Stepwise mutation of a nanobody against an insect CARD domain

The target was a CARD domain-containing protein from Obtectomera, a large group of moths and butterflies; the sequence used may have been one domain of a longer protein. CARD domains are small helical bundles that commonly assemble with other CARD domains in signalling. The target sequence was: MAMTVDVCACLSQHKSTLLRELCDTNVLDVLVKKGLFSVNDLEVITSASGNEKCNYFIEVVSKQSGVKLQELCAVLNNECPKLAKELMNDRRKYVINGK

The binder was a nanobody, a single antibody domain that usually recognises its target through three loops, CDR1 to CDR3. The starting sequence was: DVQLQESGGGSVQAGGSLTLSCTASGLTFGFHSMGWYRQAPGKERELIATILIKGKIIYKDSVQGRFIITRDNTGDNTKSTVTLQMNRLKPEDTAVYYCNTWDLRRGVETWGQGTRVTVSS

Computed backbone of the complex, before any changes:
Amino acid sequence: MAMTVDVCACLSQHKSTLLRELCDTNVLDVLVKKGLFSVNDLEVITSASGNEKCNYFIEVVSKQSGVKLQELCAVLNNECPKLAKELMNDRRKYVINGK
Amino acid sequence: DVQLQESGGGSVQAGGSLTLSCTASGLTFGFHSMGWYRQAPGKERELIATILIKGKIIYKDSVQGRFIITRDNTGDNTKSTVTLQMNRLKPEDTAVYYCNTWDLRRGVETWGQGTRVTVSS
Repeated sequence: MAMTVDVCACLSQHKSTLLRELCDTNVLDVLVKKGLFSVNDLEVITSASGNEKCNYFIEVVSKQSGVKLQELCAVLNNECPKLAKELMNDRRKYVINGK
Repeated sequence: DVQLQESGGGSVQAGGSLTLSCTASGLTFGFHSMGWYRQAPGKERELIATILIKGKIIYKDSVQGRFIITRDNTGDNTKSTVTLQMNRLKPEDTAVYYCNTWDLRRGVETWGQGTRVTVSS
């Protein structure tokens, strides 16, 4: 089972790429459509800047586990390919692709 | 506290149209989003359409182009009506539709009582 702490630690080490993906992709819209994030989460992240966007995003991820965490990781892999590549390359700690 | 009043719904044949309405009162000025979710038997509640605080609209992909969400606010934004025009309805649109609002300032979510929509083939 992928551990939420491991996913959050990995995201924290890649905040600059996470920030770029949050700004440049539709990942938040997809997460809301799938019920993994709330509309409120989307509104807060959208209005925040820089590190605050990433910190709030990671905080929401920290509340996910089990099937919901797996669905979230699948969305990241599909919508955020640069981030997904960096997270896969950090293979010693993290299982964002379900590995 | 936010209060939601839903109306509309009912039964219609495939290809038909229905309009749902939801009036919210007690909103925080400038700090709310409104929208609709639906739940069919045996399925999870899913987002259909929402209007964000700054007016961006998100639709579920399968309803985009068929459903139109609009919002009409009172002058002080403490009362708002959101309308979902549902066109070219399909049997898979059969569900209970729930009005939903988020008060961003308080972080509080409010749900309507639910409005039944039945689309027969």

Residues in both chains were numbered sequentially along the sequences shown. Both the structures and the verdicts on binding were computed, the verdicts resting on how well the predicted interfaces scored; nothing was measured.

The site lay on helices of the target and was chemically mixed. Val32, Val39, Leu42 and Val44 offered greasy surface, Asp29 and Glu43 carried negative charge, Lys33 carried positive charge, and Asn40 and Ser47 were polar. In the starting model, the binder's CDR2 supplied most of the contacts. Its Leu52 lay against the target's Leu42 and Glu43, its Ile53 met Glu43, and its Lys56 formed a salt bridge with Asp29. From CDR3, the binder's Trp102 covered the target's Ser38, Val39 and Asn40, while Leu104 rested on Glu43. The binder's framework residue Asp61 paired with the target's Lys33. Each step below was made on the current lead, which at first was this starting design.

1. Step 1 introduced the mutation Lys56Thr in CDR2. Judged against the current lead, the Lys56Thr variant's predicted hold on the target was much looser, and the lead was kept. Lys56 had formed a salt bridge with the target's Asp29. Threonine is uncharged and could not replace it, which may have contributed to the fall. The variant's placement could not be predicted reliably, however, so the contacts did not show how much that loss mattered.

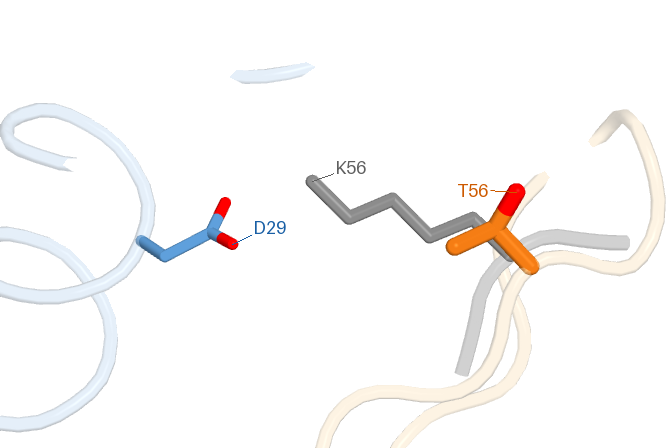
Close-up of Lys56Thr beside the target's Asp29, with the old side chain gray, the new one orange and the target residue blue. These views use one predicted model apiece and draw its polar contacts as dashes; the description keeps to bonds found in a majority of the models.

2. Step 2 introduced Trp102Ala in CDR3. According to the prediction, the Trp102Ala variant bound the target worse than the current lead, which therefore stood. The tryptophan had covered the target's Ser38, Val39 and Asn40; the alanine held no lasting contact with the target. The binder's Leu104 gained a contact with Val44, but this evidently did not compensate. The likely reason was size: alanine's side chain is too small to cover the surface that the large aromatic ring had occupied.

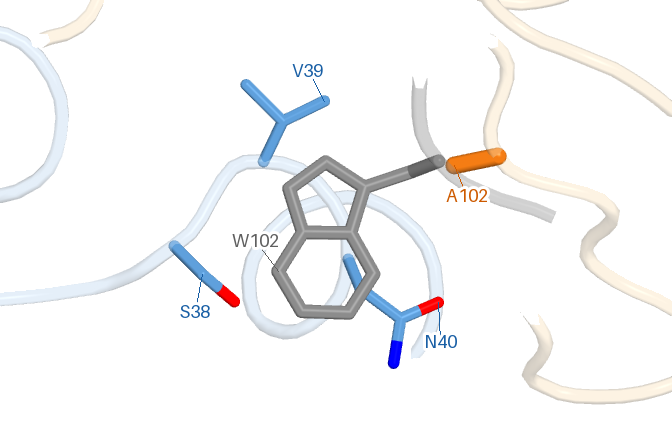
Close-up of Trp102Ala, with the target's Ser38, Val39 and Asn40.

3. Step 3 introduced Ile53His in CDR2. The Ile53His variant was predicted to bind the target more avidly than the current lead, and it became the new lead. Residue 53 kept its backbone hydrogen bond to the target's Glu43 and its contact with that residue, while the histidine side chain added a second hydrogen bond to Glu43. Exchanging a greasy side chain for a polar one beside an acidic residue plausibly accounted for the gain. Elsewhere, the binder's Trp102 lost its contact with Ser38.

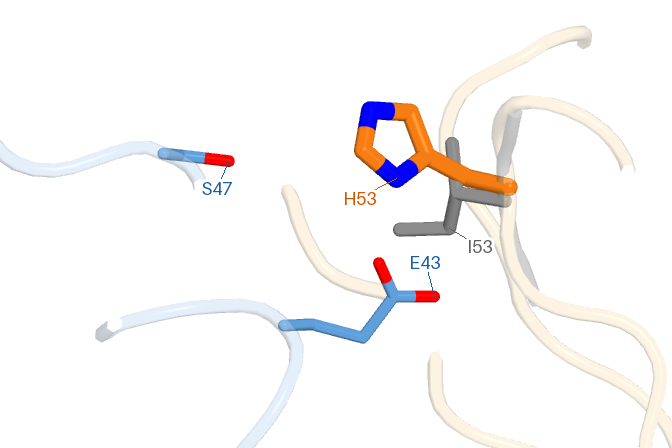
Close-up of Ile53His, with the target's Glu43 and Ser47.

4. Step 4 combined three mutations, Leu52Lys and His53Ile in CDR2 and Trp102Phe in CDR3. The triple variant's predicted binding to the target paralleled that of the current lead, which was retained. Lys52 formed a salt bridge with the target's Asp29 and still touched Leu42, but the binder's Lys56 lost its own bridge to Asp29. Ile53 gave up the histidine's side-chain hydrogen bond to Glu43 and kept the backbone one. Phe102 left Val39, stayed on Asn40 and reached Glu43 and Val44. One lysine thus appeared to have taken over the other's partner, which may be why the new bridge brought no net gain.

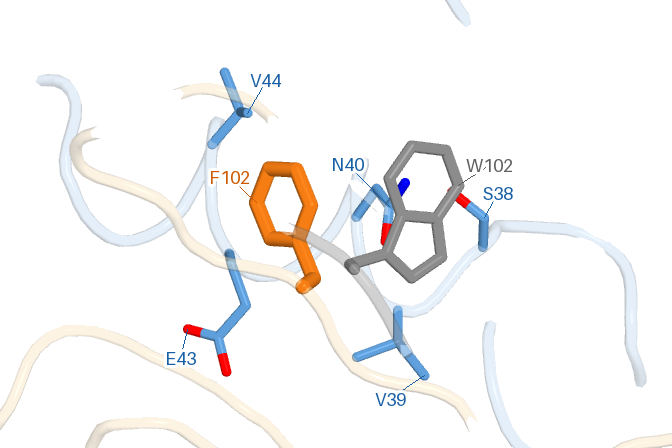
Close-up of Trp102Phe from the triple variant, with the target's Ser38, Val39, Asn40, Glu43 and Val44.

5. Step 5 again combined three mutations, His53Ile and Lys56Gly in CDR2 and Trp102Phe in CDR3. Together they were predicted to make the binder hold the target better, and the variant became the new lead, with Ile53, Gly56 and Phe102 carried forward. Gly56 made no lasting contact, so the salt bridge from position 56 to the target's Asp29 was gone. Phe102 lay against Asn40, Glu43 and Val44. The binder's Ser33 gained a contact with Glu43, its Leu47 one with Val39 and its Lys54 one with Thr46. These new contacts may have outweighed the lost bridge, but the step did not separate the three mutations. It did show that losing the bridge from position 56 was not always costly.

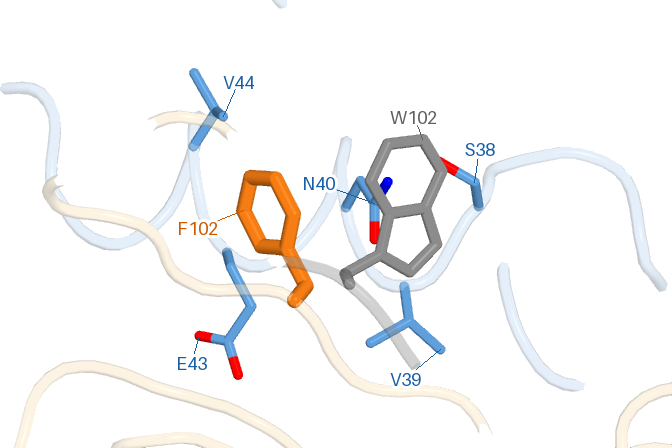
Close-up of Trp102Phe from this second triple variant, with the target's Ser38, Val39, Asn40, Glu43 and Val44.

6. Step 6 introduced Glu109Asn in CDR3. For binding to the target, Glu109Asn was a probable wash, and the current lead was unchanged. Glu109 had formed a hydrogen bond to the target's Asn40, whereas Asn109 only grazed that residue. Phe102 also lost its contact with Val44, while the binder's Asp61 gained one with Lys33. The hydrogen bond from position 109 therefore seemed to contribute little to the predicted binding.

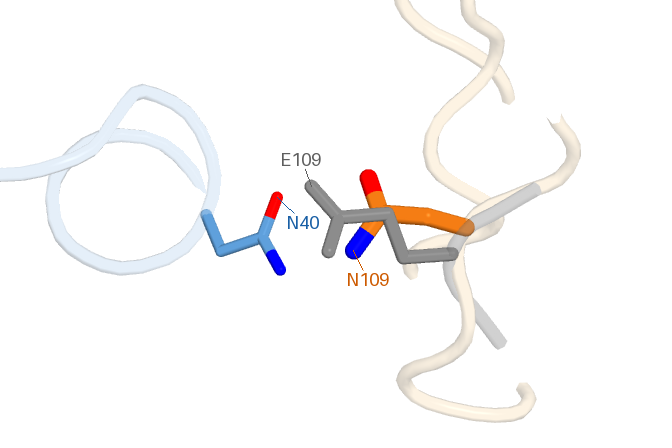
Close-up of Glu109Asn, with the target's Asn40.

7. Step 7 combined Leu52Lys and Lys54Ser, both in CDR2. Judged against the current lead, the double variant's predicted hold on the target was firmer, and it became the new lead. Lys52 formed a salt bridge with the target's Asp29 and kept its contact with Leu42, though the contact with Glu43 was lost. Ser54 gave up the contact that Lys54 had made with Thr46. Opposite charges meeting at Asp29, now free of any bridge from position 56, offered a plausible reason for the gain, but the share due to Lys54Ser could not be isolated.

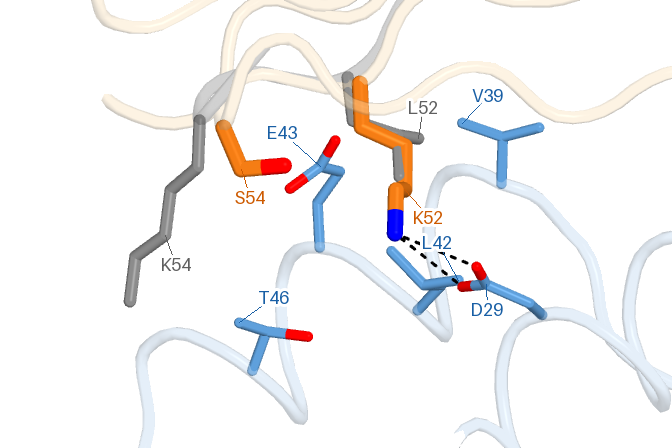
Close-up of Leu52Lys and Lys54Ser, with the target's Asp29, Val39, Leu42, Glu43 and Thr46.

8. Step 8 introduced Ile53Leu in CDR2. According to the prediction, the Ile53Leu variant bound the target worse than the current lead, which was kept. The backbone hydrogen bond to the target's Glu43 survived, but the side chain's contact with that residue did not. Leucine is as greasy as isoleucine and differs in shape, so the loss probably reflected fit rather than polarity.

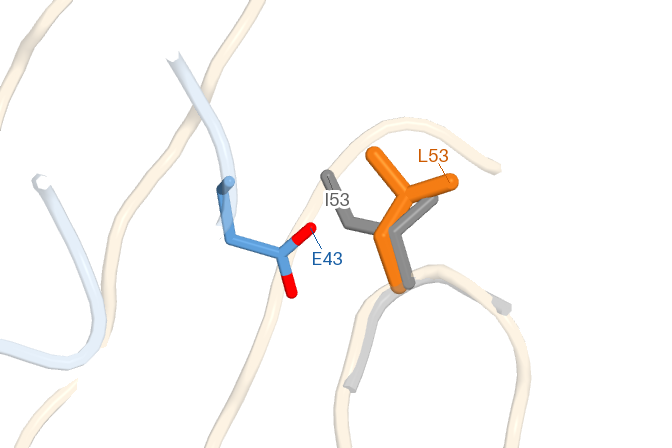
Close-up of Ile53Leu, with the target's Glu43.

9. Step 9 introduced Tyr59Val near the end of CDR2. The Tyr59Val variant was predicted to bind the target about as well as the current lead, which stayed in place. Both the tyrosine and the valine made only marginal contact with the target's Lys33. With so little at stake at this position, a large change in size and polarity apparently had little to disturb.

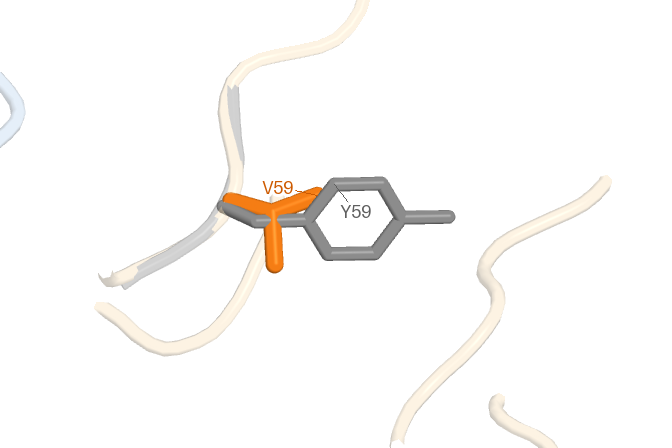
Close-up of Tyr59Val, where no target residue lies close enough to be drawn.

10. Step 10 combined Ile53Gly and Tyr59Ile in CDR2 with Phe102Val in CDR3. The triple variant's predicted binding to the target fell far short of the current lead's, and none of the mutations was carried forward. Gly53 retained the backbone hydrogen bond to the target's Glu43 but, having no side chain, lost the isoleucine's contact. Val102 touched Val39, Asn40 and Glu43 but no longer Val44. Ile59 remained marginal. The binder's Tyr37 gained a contact with Val39 and a hydrogen bond to its backbone. The loss of side-chain bulk at 53 and 102 may have contributed, though neither effect was isolated.

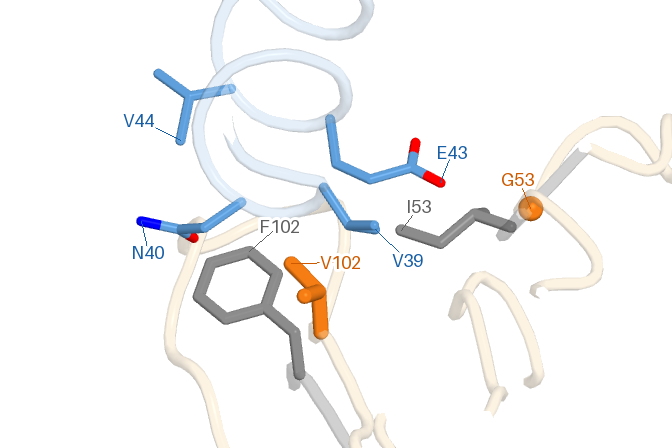
Close-up of Ile53Gly and Phe102Val, with the target's Val39, Asn40, Glu43 and Val44.

11. Step 11 introduced Ile53Tyr in CDR2. The mutation was predicted to make the binder hold the target much worse, and the current lead remained. Tyr53 kept both the backbone hydrogen bond to the target's Glu43 and the contact with that residue, so the listed contacts did not explain the fall. Tyrosine's greater bulk may have fitted poorly here, but that remained a guess.

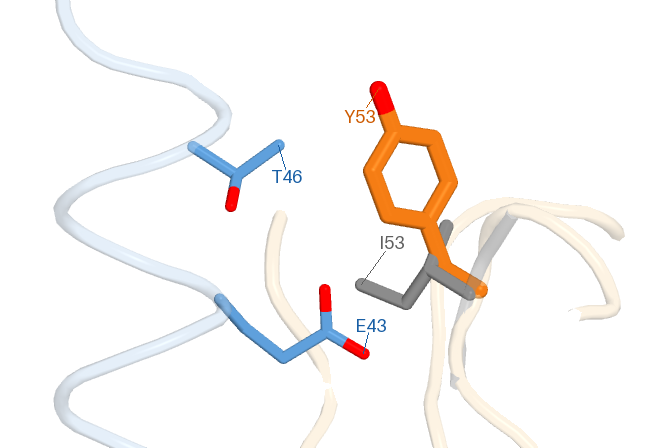
Close-up of Ile53Tyr, with the target's Glu43 and Thr46.

12. Step 12 combined Ile53Arg and Ile58His in CDR2 with Glu109Asn in CDR3. For binding to the target, the combination was a probable and severe impairment, and the current lead was kept. Before the change, Ile53 had met the target's Glu43 and Ile58 had rested on Asp29, Val32 and Lys33. No trustworthy placement emerged for the variant, so its contacts could not be compared. Glu109Asn had been neutral on an earlier lead, which cast more suspicion on the two isoleucine replacements, without separating them.

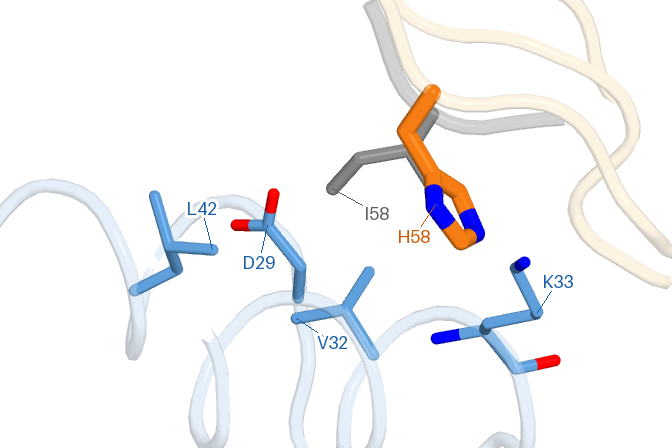
Close-up of Ile58His, with the target's Asp29, Val32, Lys33 and Leu42.

13. Step 13 combined Ser33Pro in CDR1 with Ile53Tyr in CDR2. Judged against the current lead, the double variant's predicted hold on the target was far looser, and the lead stood. Pro33 still touched the target's Glu43, as Ser33 had. Tyr53 kept its backbone hydrogen bond to Glu43 but lost the side-chain contact, and the binder's Asp61 gained a contact with Lys33. Since Ile53Tyr alone had already been strongly unfavourable, the effect of Ser33Pro could not be read from this step.

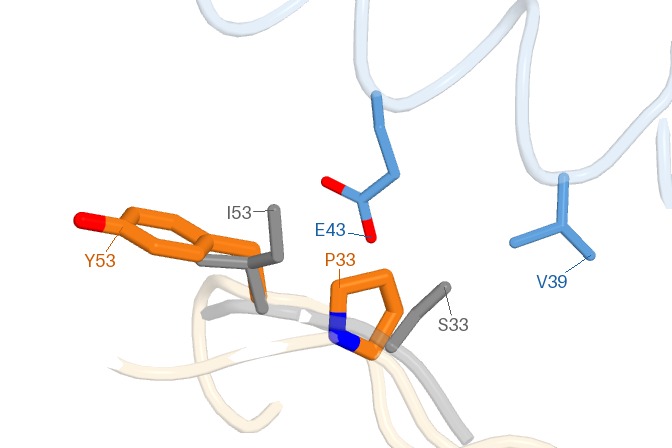
Close-up of Ser33Pro and Ile53Tyr, with the target's Val39 and Glu43.

14. Step 14 combined Lys52Arg and Ile58Asp in CDR2. According to the prediction, the double variant bound the target far worse than the current lead, which was retained. The binder settled in a different pose. Arg52 paired with the target's Asp41 and touched Val60 instead of engaging Asp29 and Leu42, and Asp58 met Lys63 rather than Asp29, Val32 and Lys33. An acidic residue at position 58 would have faced the negative charge of Asp29 in the old pose, which may have helped to displace it. The arginine's own effect was not isolated.

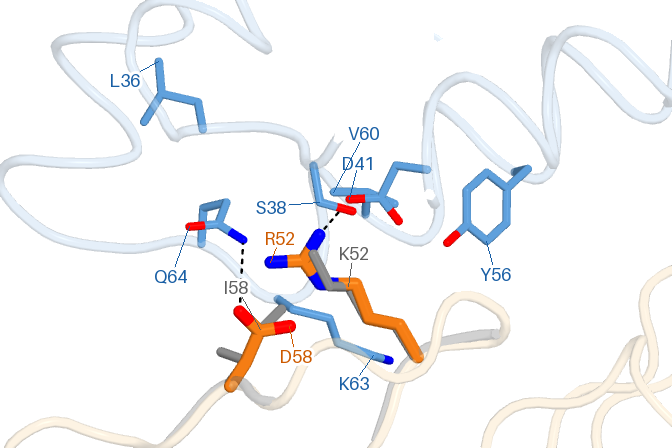
Close-up of Lys52Arg and Ile58Asp, with the target's Leu36, Ser38, Asp41, Tyr56, Val60, Lys63 and Gln64.

15. Step 15 introduced Phe102Glu in CDR3. The Phe102Glu variant was predicted to bind the target far less avidly than the current lead, which was unchanged. Phe102 had covered the target's Asn40, Glu43 and Val44, but the variant could not be placed with any confidence. A negative charge brought close to Glu43 would be expected to repel it, a plausible reason for the collapse.

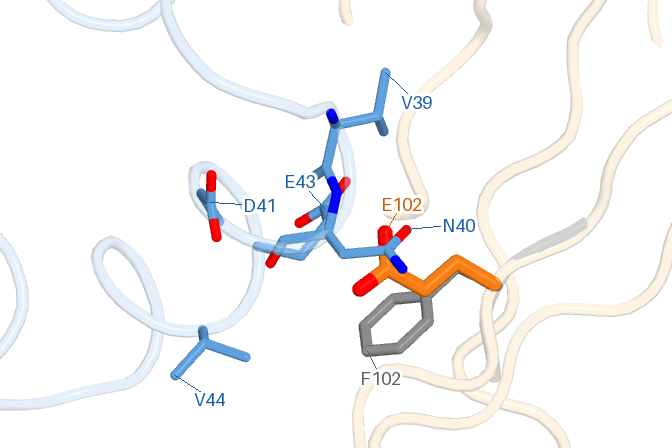
Close-up of Phe102Glu, with the target's Val39, Asn40, Asp41, Glu43 and Val44.

16. Step 16 combined Phe102Leu and Leu104Trp, both in CDR3. The double variant's predicted binding to the target fell far below that of the current lead, which was kept. Leu102 touched Val39 and Asn40 but lost Glu43 and Val44. Trp104 held Glu43 and Val44 and added Ser47, while the binder's Ser33 lost its contact with Glu43. The added tryptophan contact did not rescue the variant, and the contacts alone did not show which mutation did the greater harm.

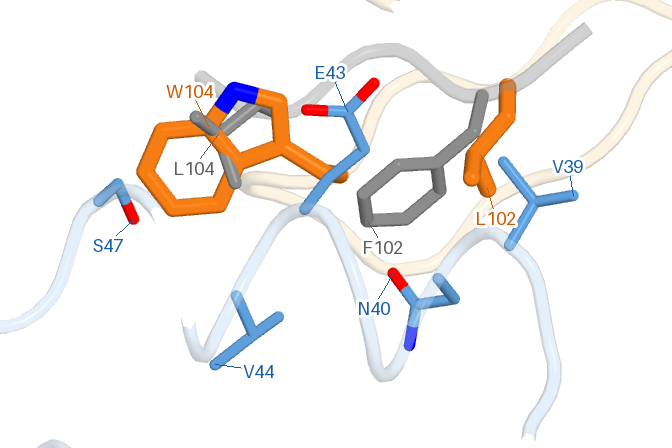
Close-up of Phe102Leu and Leu104Trp, with the target's Val39, Asn40, Glu43, Val44 and Ser47.

17. Step 17 introduced Phe102Trp in CDR3, restoring the residue of the starting design. The mutation was predicted to make the binder hold the target far worse, and the current lead was kept. Trp102 was now modelled against the target's Lys33, away from Asn40, Glu43 and Val44. The larger ring apparently no longer suited the place that phenylalanine had occupied among the altered CDR2 residues.

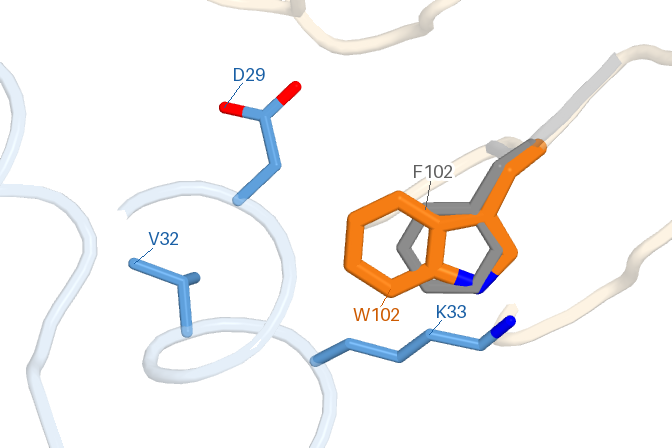
Close-up of Phe102Trp, with the target's Asp29, Val32 and Lys33.

The best design overall was therefore the one reached in step 7. It differed from the start by Leu52Lys, Lys54Ser, Lys56Gly and Trp102Phe, and was predicted to bind far better, through an interface modelled with confidence. Its sequence was: DVQLQESGGGSVQAGGSLTLSCTASGLTFGFHSMGWYRQAPGKERELIATIKISGGIIYKDSVQGRFIITRDNTGDNTKSTVTLQMNRLKPEDTAVYYCNTFDLRRGVETWGQGTRVTVSS

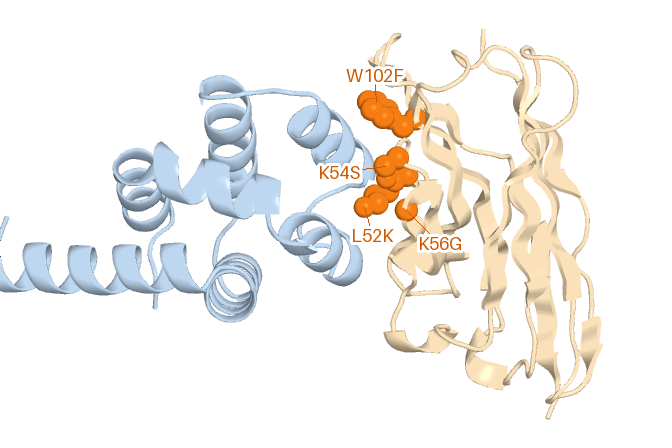
The whole final complex, with the target pale blue, the binder pale orange and the side chains that differ from the start shown as orange spheres.

Taken together, the predictions favored a binder that matched the mixed character of this site. At position 52 they favored lysine, bridging the target's Asp29 and touching Leu42, provided that position 56 did not compete for the same charge; glycine at 56 belonged to the successful combination, whereas threonine in the starting design was strongly unfavourable. At position 53 they favored isoleucine against Glu43 in the final design. Histidine had also served well in the starting design, but leucine and especially tyrosine were disfavored later, and glycine and arginine appeared only in failed combinations.

Position 58 appeared to need a greasy side chain over Asp29, Val32 and Lys33, although histidine and aspartate were tried there only alongside other mutations. At position 102, phenylalanine suited Asn40, Glu43 and Val44 best in the final setting. Alanine was too small in the starting design, glutamate brought the wrong charge, and tryptophan, acceptable at the start, was not acceptable later. Leucine at 104 and aspartate at 61, the latter paired with Lys33, completed the predicted interface and were best left alone for want of evidence favoring a change. Positions 59 and 109 tolerated the single mutations tried. Above all, the predictions advised against placing negative charge near Asp29 or Glu43, and against assuming that a residue suited to one version of the binder would suit the next.